# Designing a minibinder for FMP46

A phenylalanine in a short helix near the target's N-terminus is the landmark of this site, and side chains from three binder helices gather around its ring. The target is the putative mitochondrial redox protein FMP46 from Kluyveromyces, and the binder is an 85-residue helical miniprotein.

Target sequence: MSMFKTIQFQPRVVTLFTHKLESSHAQNLLTALKSNHKNKINIEICQKFPTRDQLEYLAKIDKPDLMEQIPKTESLLKKAAEDPLFGSPLQKCVENGSWNKQTSLWVDWEKAVLGTTVQSLKEKWLPKN

Starting binder: SEADELADALDAYFKANKRRLEENRDHLADAYMAILREAIAAFAKEKGRPLSPEQRRFADLMIRRHEAALARGDLTFEEIMGYLN

Backbone model:
């Protein structure tokens, strides 16, 4: 089976990182993501803190917007990948100050864009033309 | 199809370079993407001409999707070895 023939048919993944899916900020983002009528996206809900590899990648593509959600990004990137913070429940990360409780983080991995607001979705993710 | 021809060449190139992935497991995403870009370039060089438009679109899609899957953690070393073994 070919890695290359099968992946072309998989949907594009957009991840919504949220400590509380029921929150207004998470639901507003989810609704905006679902209103996109372009085909073949898979919206993944993630309630765990990014892995260190994920955090490193996210910081590379948009550190300022990432830091709206994870203010301590730069210090956290100095930790070992095995640090229990990485992949830990986001509710715990809110409690320890590693995750901003006022926002949720959306990521379109293929387009290499991210943000924390519906406005950022409109500006970066939705096509203008 | 022209895209299938390129896909077969990419599969062959990765099988020939399986050891590079094994040796660079700690930097898997970088190693994988380097091999992918090399494989695309090697295909065009062997043919003696640029990729067709279909092949260019397929190559661009392969680069975007594999890089995204690696970044997301959805394409793992074990999964890749399963394809190559």

That phenylalanine is target Phe4, with Met3 and Ile7 nearby. The binder's third helix also reaches target Val13, Tyr57, Trp109 and Glu110. All structures and binding effects described here are computed predictions, not measurements. Each trial mutates the reference, the best binder so far.

## Trial 1: L36K/R65Q

The calculation strongly disfavors L36K/R65Q and finds no reliable pose. In the reference, binder Leu36 in helix 2 lies against target Phe4. Binder Arg65 in helix 3 hydrogen-bonds to the backbone of target Ile7, Gln8 and Gln10 and forms a salt bridge with Glu110. Placing a charge beside the ring could be costly, as could losing arginine's reach and charge.

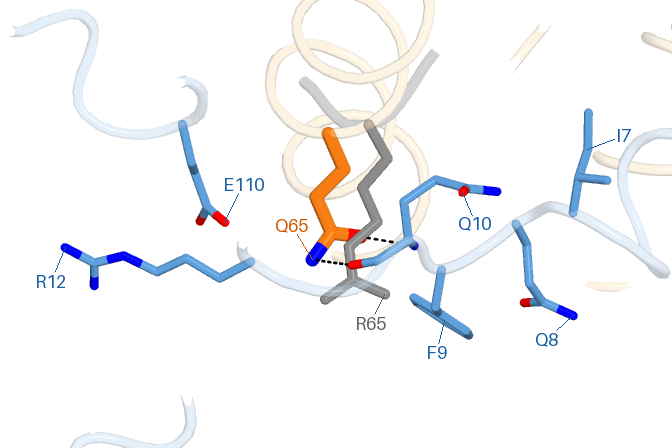
R65Q near target Ile7, Gln8, Gln10 and Glu110, with the old side chain gray, the new one orange and target residues blue. In every panel, a dashed line is a polar contact in that particular model; a bond that most other predictions lack is treated as absent in the text.

## Trial 2: Y32I/F58H/R72W

Predicted affinity is far lower with Y32I/F58H/R72W, which cannot be placed with confidence. Beforehand, binder Tyr32 meets target Met3, and binder Phe58 meets target Phe4. Binder Arg72, at the end of helix 3, rests on target Val13 and Trp109 and makes a backbone hydrogen bond with Gln54. All three positions change together, so none can be singled out.

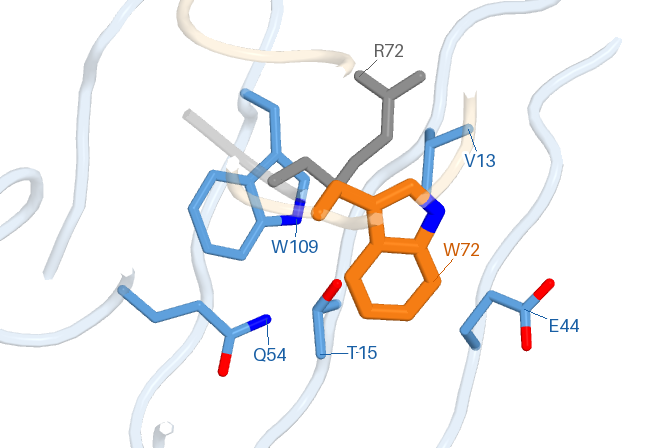
R72W with target Val13, Glu44, Gln54 and Trp109.

## Trial 3: D11G

D11G lowers predicted affinity. Binder Asp11 in helix 1 hydrogen-bonds to target Ser2 and lies against Ser2 and Phe4, whereas glycine only grazes Phe4. Binder Ala7 gains contact with that ring, and Tyr83 loses target Met1. The missing hydrogen bond is a likely cost, and glycine may also loosen the helix.

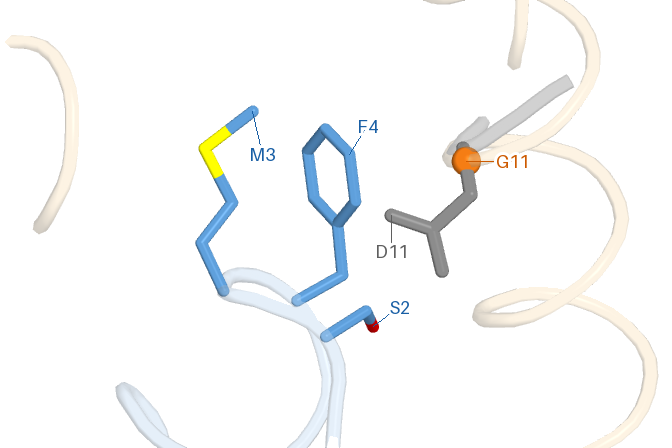
D11G with target Ser2, Met3 and Phe4.

## Trial 4: L10M/Y32F/L70F

L10M/Y32F/L70F is favored by the calculation and becomes the reference. Binder Met10 takes over leucine's contact with target Phe4, Phe32 stays on target Met3, and position 70 has no consistent target contact before or after. A flexible methionine or a ring without its hydroxyl may suit this nonpolar patch, but the unchanged partners leave the gain unexplained.

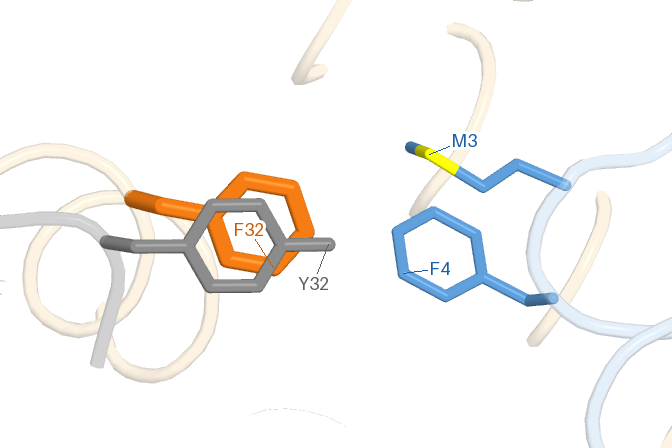
Y32F with target Met3 and Phe4.

## Trial 5: F14M/H66V

With F14M/H66V, predicted affinity is higher, and both mutations are carried forward. Binder Met14 keeps target Met3 but gives up Phe4, while Val66 only brushes Phe4 and Ile7, which histidine contacted fully. Binder Phe32 now reaches target Phe4, and Asp11 trades packing on that residue for a hydrogen bond to its backbone. Binder Leu61 and Arg64 ease away from target Gln8 and Glu110, respectively. The smaller side chains may let the target helix settle more comfortably.

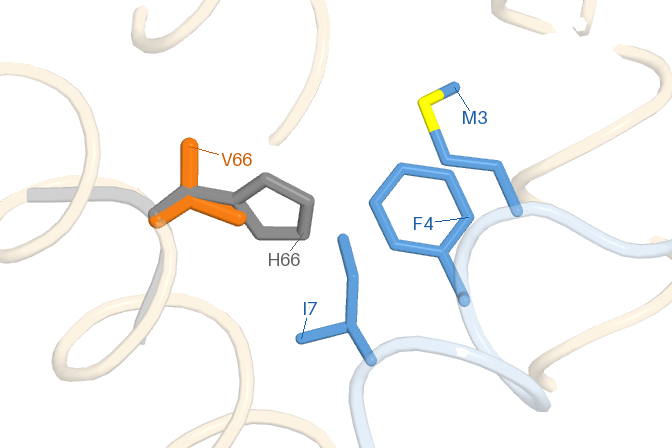
H66V with target Met3, Phe4 and Ile7.

## Trial 6: M10L/L61H/R72V

M10L/L61H/R72V is heavily disfavored by the calculation, leaving no dependable pose. Binder position 10, beside target Phe4, returns to a leucine that the starting design accommodates, and Leu61 only skims target Gln8 and Glu110. That makes replacing binder Arg72 on target Val13 and Trp109 a plausible cause, though it is not isolated here.

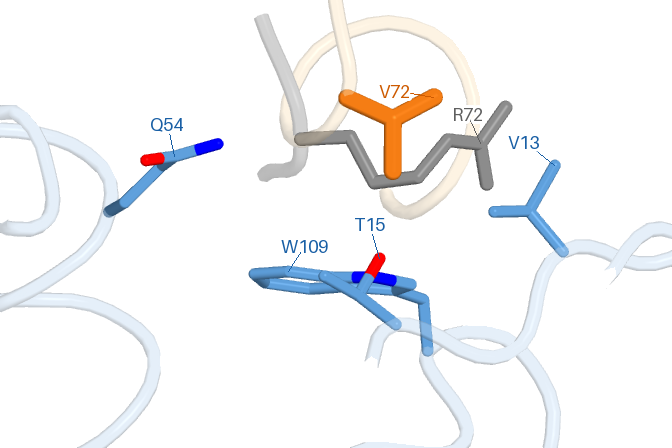
R72V with target Val13, Gln54 and Trp109.

## Trial 7: R72M

R72M alone gives much lower predicted affinity. Binder Met72 keeps the packing on target Val13 and Trp109 and the backbone hydrogen bond with Gln54, so the contacts do not explain the drop. Methionine mimics arginine's nonpolar stem, which suggests that the charged tip matters.

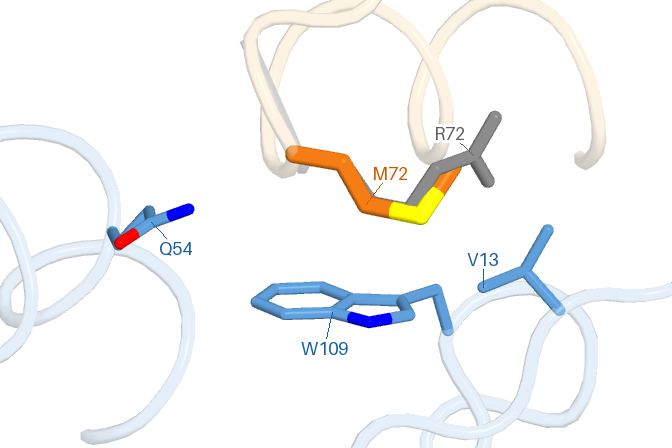
R72M with target Val13, Gln54 and Trp109.

## Trial 8: D4E/R65T/A68K

For D4E/R65T/A68K, predicted affinity falls sharply and the pose is uncertain. Binder Asp4 beside target Lys5 changes only conservatively. Threonine, however, is too short to reproduce binder Arg65's hydrogen bonds and lacks its charge. Lysine may also crowd the spot where binder Ala68 fits against target Trp109 and Glu110.

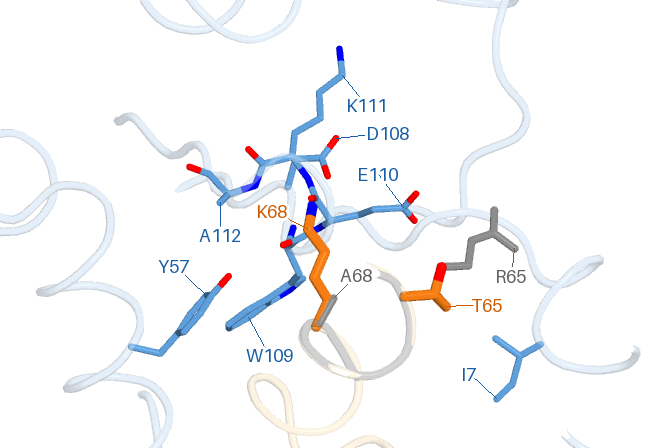
R65T/A68K laid onto the earlier design's pose, with target Ile7, Tyr57, Trp109 and Glu110.

## Trial 9: M10D/M14I

The calculation disfavors M10D/M14I by a wide margin. Binder Asp10 still touches target Phe4, and position 14 shifts from target Met3 to Phe4. Binder Asp11 loses its hydrogen bonds to the backbone of both, and Met62 loses target Ile7, although Leu61 and Arg64 regain their earlier packing. A carboxylate against the ring is probably costly, and branched isoleucine may disturb the fit.

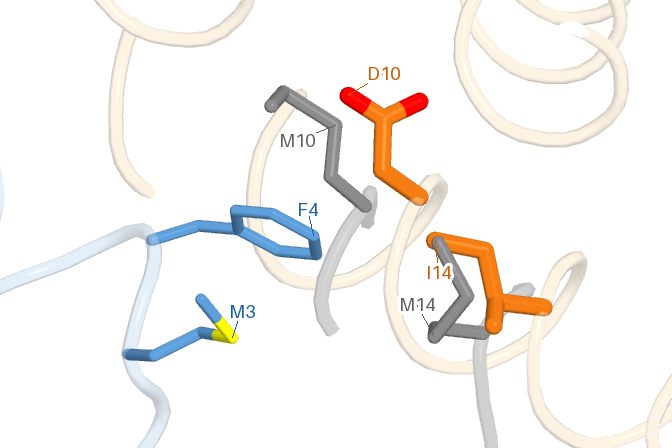
M10D/M14I with target Met3 and Phe4.

## Trial 10: A7V/M62L

A7V/M62L leaves predicted affinity about the same, so the reference stands. Binder Val7 stays on target Lys5. Binder Leu62 keeps target Phe4 and Ile7 and replaces packing on Gln8 with a backbone hydrogen bond. The salt bridge to target Lys5 moves from binder Asp8 to Asp4. Binder Asp11 and Met14 gain packing on target Phe4, while Asp11 loses its bond to the Met3 backbone. These exchanges appear to balance.

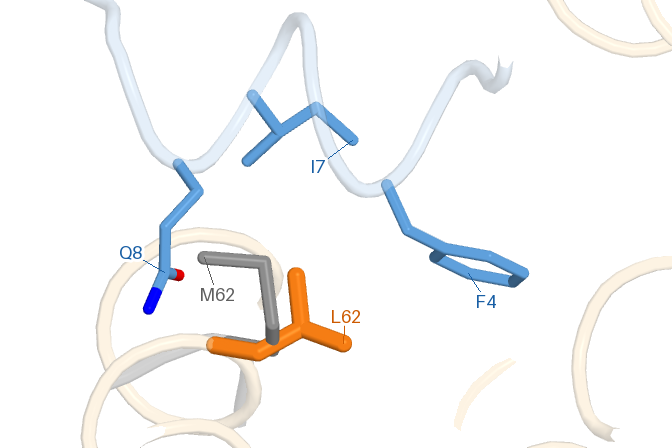
M62L with target Phe4, Ile7 and Gln8.

## Trial 11: M10I/A71V/Y83W

Predicted affinity is much lower for M10I/A71V/Y83W. Binder Ile10 remains on target Phe4, and Val71 adds packing and a backbone hydrogen bond with target Gln54 to its contacts with Tyr57 and Trp109. In helix 4, binder Trp83 keeps target Met3 but loses Met1. Binder Leu36 leaves target Phe4, and Asp11 loses its bonds to the target backbone, suggesting a poorer fit around the ring.

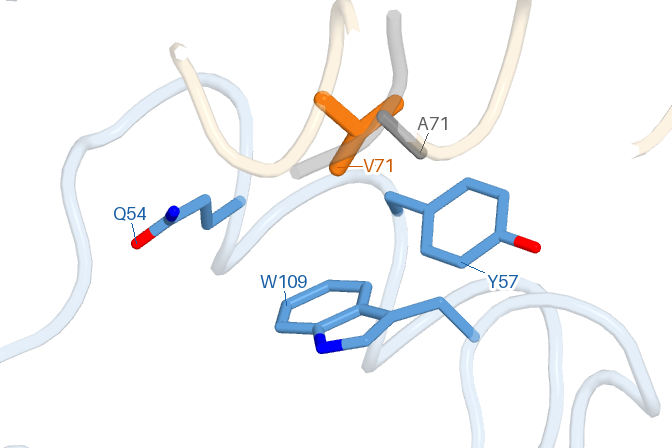
A71V with target Gln54, Tyr57 and Trp109.

## Trial 12: D4W

The calculation is essentially indifferent to D4W, which is not kept. Like aspartate, binder Trp4 lies against target Lys5, and it also reaches Phe9 and hydrogen-bonds to Gln8. Extra contact at this edge of the site brings no clear predicted benefit.

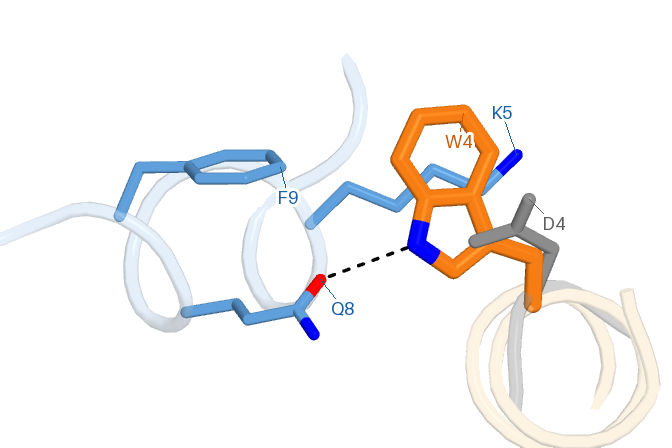
D4W with target Lys5, Gln8 and Phe9.

## Trial 13: L61E/A71V

Predicted affinity hardly changes with L61E/A71V, and the reference stays. Binder Glu61 loses leucine's faint contacts, while Val71 again adds target Gln54. Binder Met14 gains target Phe4 as Phe58 loses it, and Tyr83 leaves target Met1. Valine seems tolerated at position 71, which points toward M10I or Y83W as the problem in trial 11.

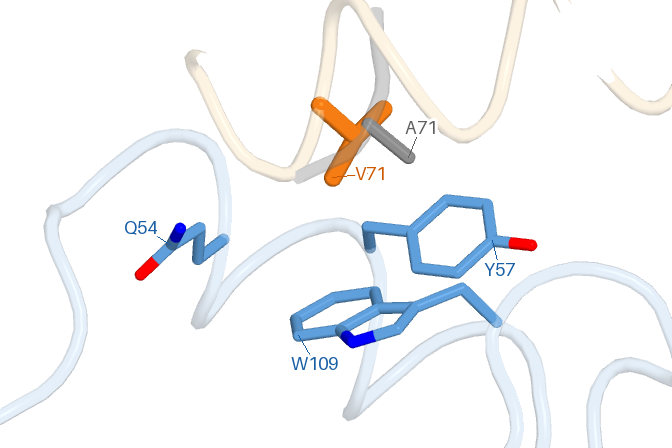
A71V with target Gln54, Tyr57 and Trp109.

## Trial 14: D8Y

D8Y is roughly neutral in the calculation and is set aside. Binder Tyr8 rests on target Ser2, giving up aspartate's salt bridge with Lys5. Binder Asp4 takes over that bridge, which may compensate.

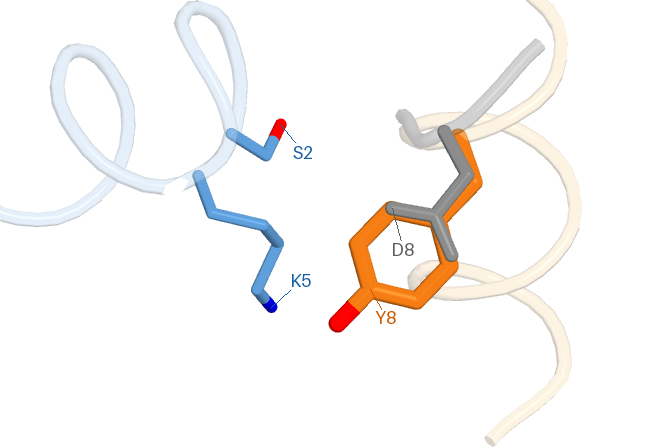
D8Y with target Ser2 and Lys5.

## Trial 15: R72F

R72F is strongly disfavored by the calculation, with no trustworthy pose. An aromatic ring might seem suited to target Val13 and Trp109, where binder Arg72 sits. Yet tryptophan, valine, methionine and phenylalanine all appear in much poorer designs, the last two as single mutations. Nonpolar bulk apparently cannot replace arginine here.

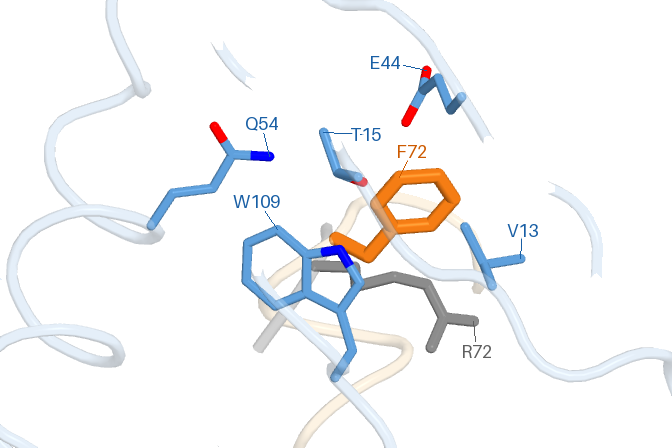
R72F with target Val13, Glu44, Gln54 and Trp109.

## Trial 16: A69M

A69M raises predicted affinity and becomes the reference. Binder Ala69 in helix 3 has no lasting target contact, but methionine reaches target Ile7. Binder Val66 also closes onto Ile7 and Met14 regains target Phe4, while Tyr83 loses target Met1. The longer side chain probably fills unused space beside the isoleucine.

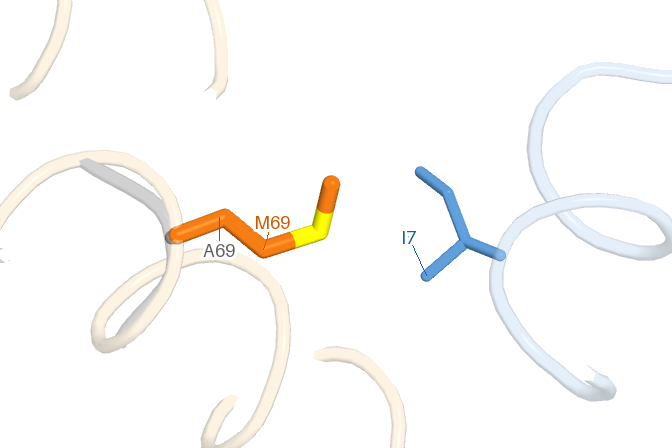
A69M with target Ile7.

## The resulting design

The best design comes from trial 16 and carries L10M/F14M/Y32F/H66V/A69M/L70F. Its predicted affinity is far higher than the starting binder's, and its interface is modelled with confidence.

Final binder: SEADELADAMDAYMKANKRRLEENRDHLADAFMAILREAIAAFAKEKGRPLSPEQRRFADLMIRRVEAMFARGDLTFEEIMGYLN

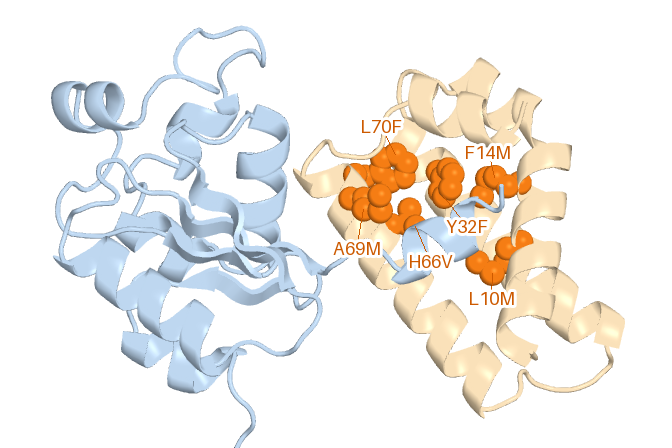
The final complex, with the target pale blue, the binder pale orange and side chains that differ from the start as orange spheres.

## What this target wants

The predictions favor a nonpolar enclosure for target Met3, Phe4 and Ile7, built from binder Met10, Met14, Phe32, Leu36, Phe58, Met62, Val66 and Met69. Among the favored mutations, only A69M is tested alone.

They also favor keeping three polar binder residues. Asp11 bonds to target Ser2 and the neighboring backbone, Arg65 links the target backbone with Glu110, and Arg72 lies on target Val13 and Trp109. Single mutations support Asp11 and Arg72, while the case for Arg65 rests on combined changes.

Binder positions 68 and 71 meet target Trp109 with small side chains, and positions 4, 7, 8 and 61 appear more permissive. The calculations argue against glycine at position 11 and nonpolar residues at 72. Less directly, they discourage shortening Arg65, placing lysine at 68 or putting a charge against target Phe4.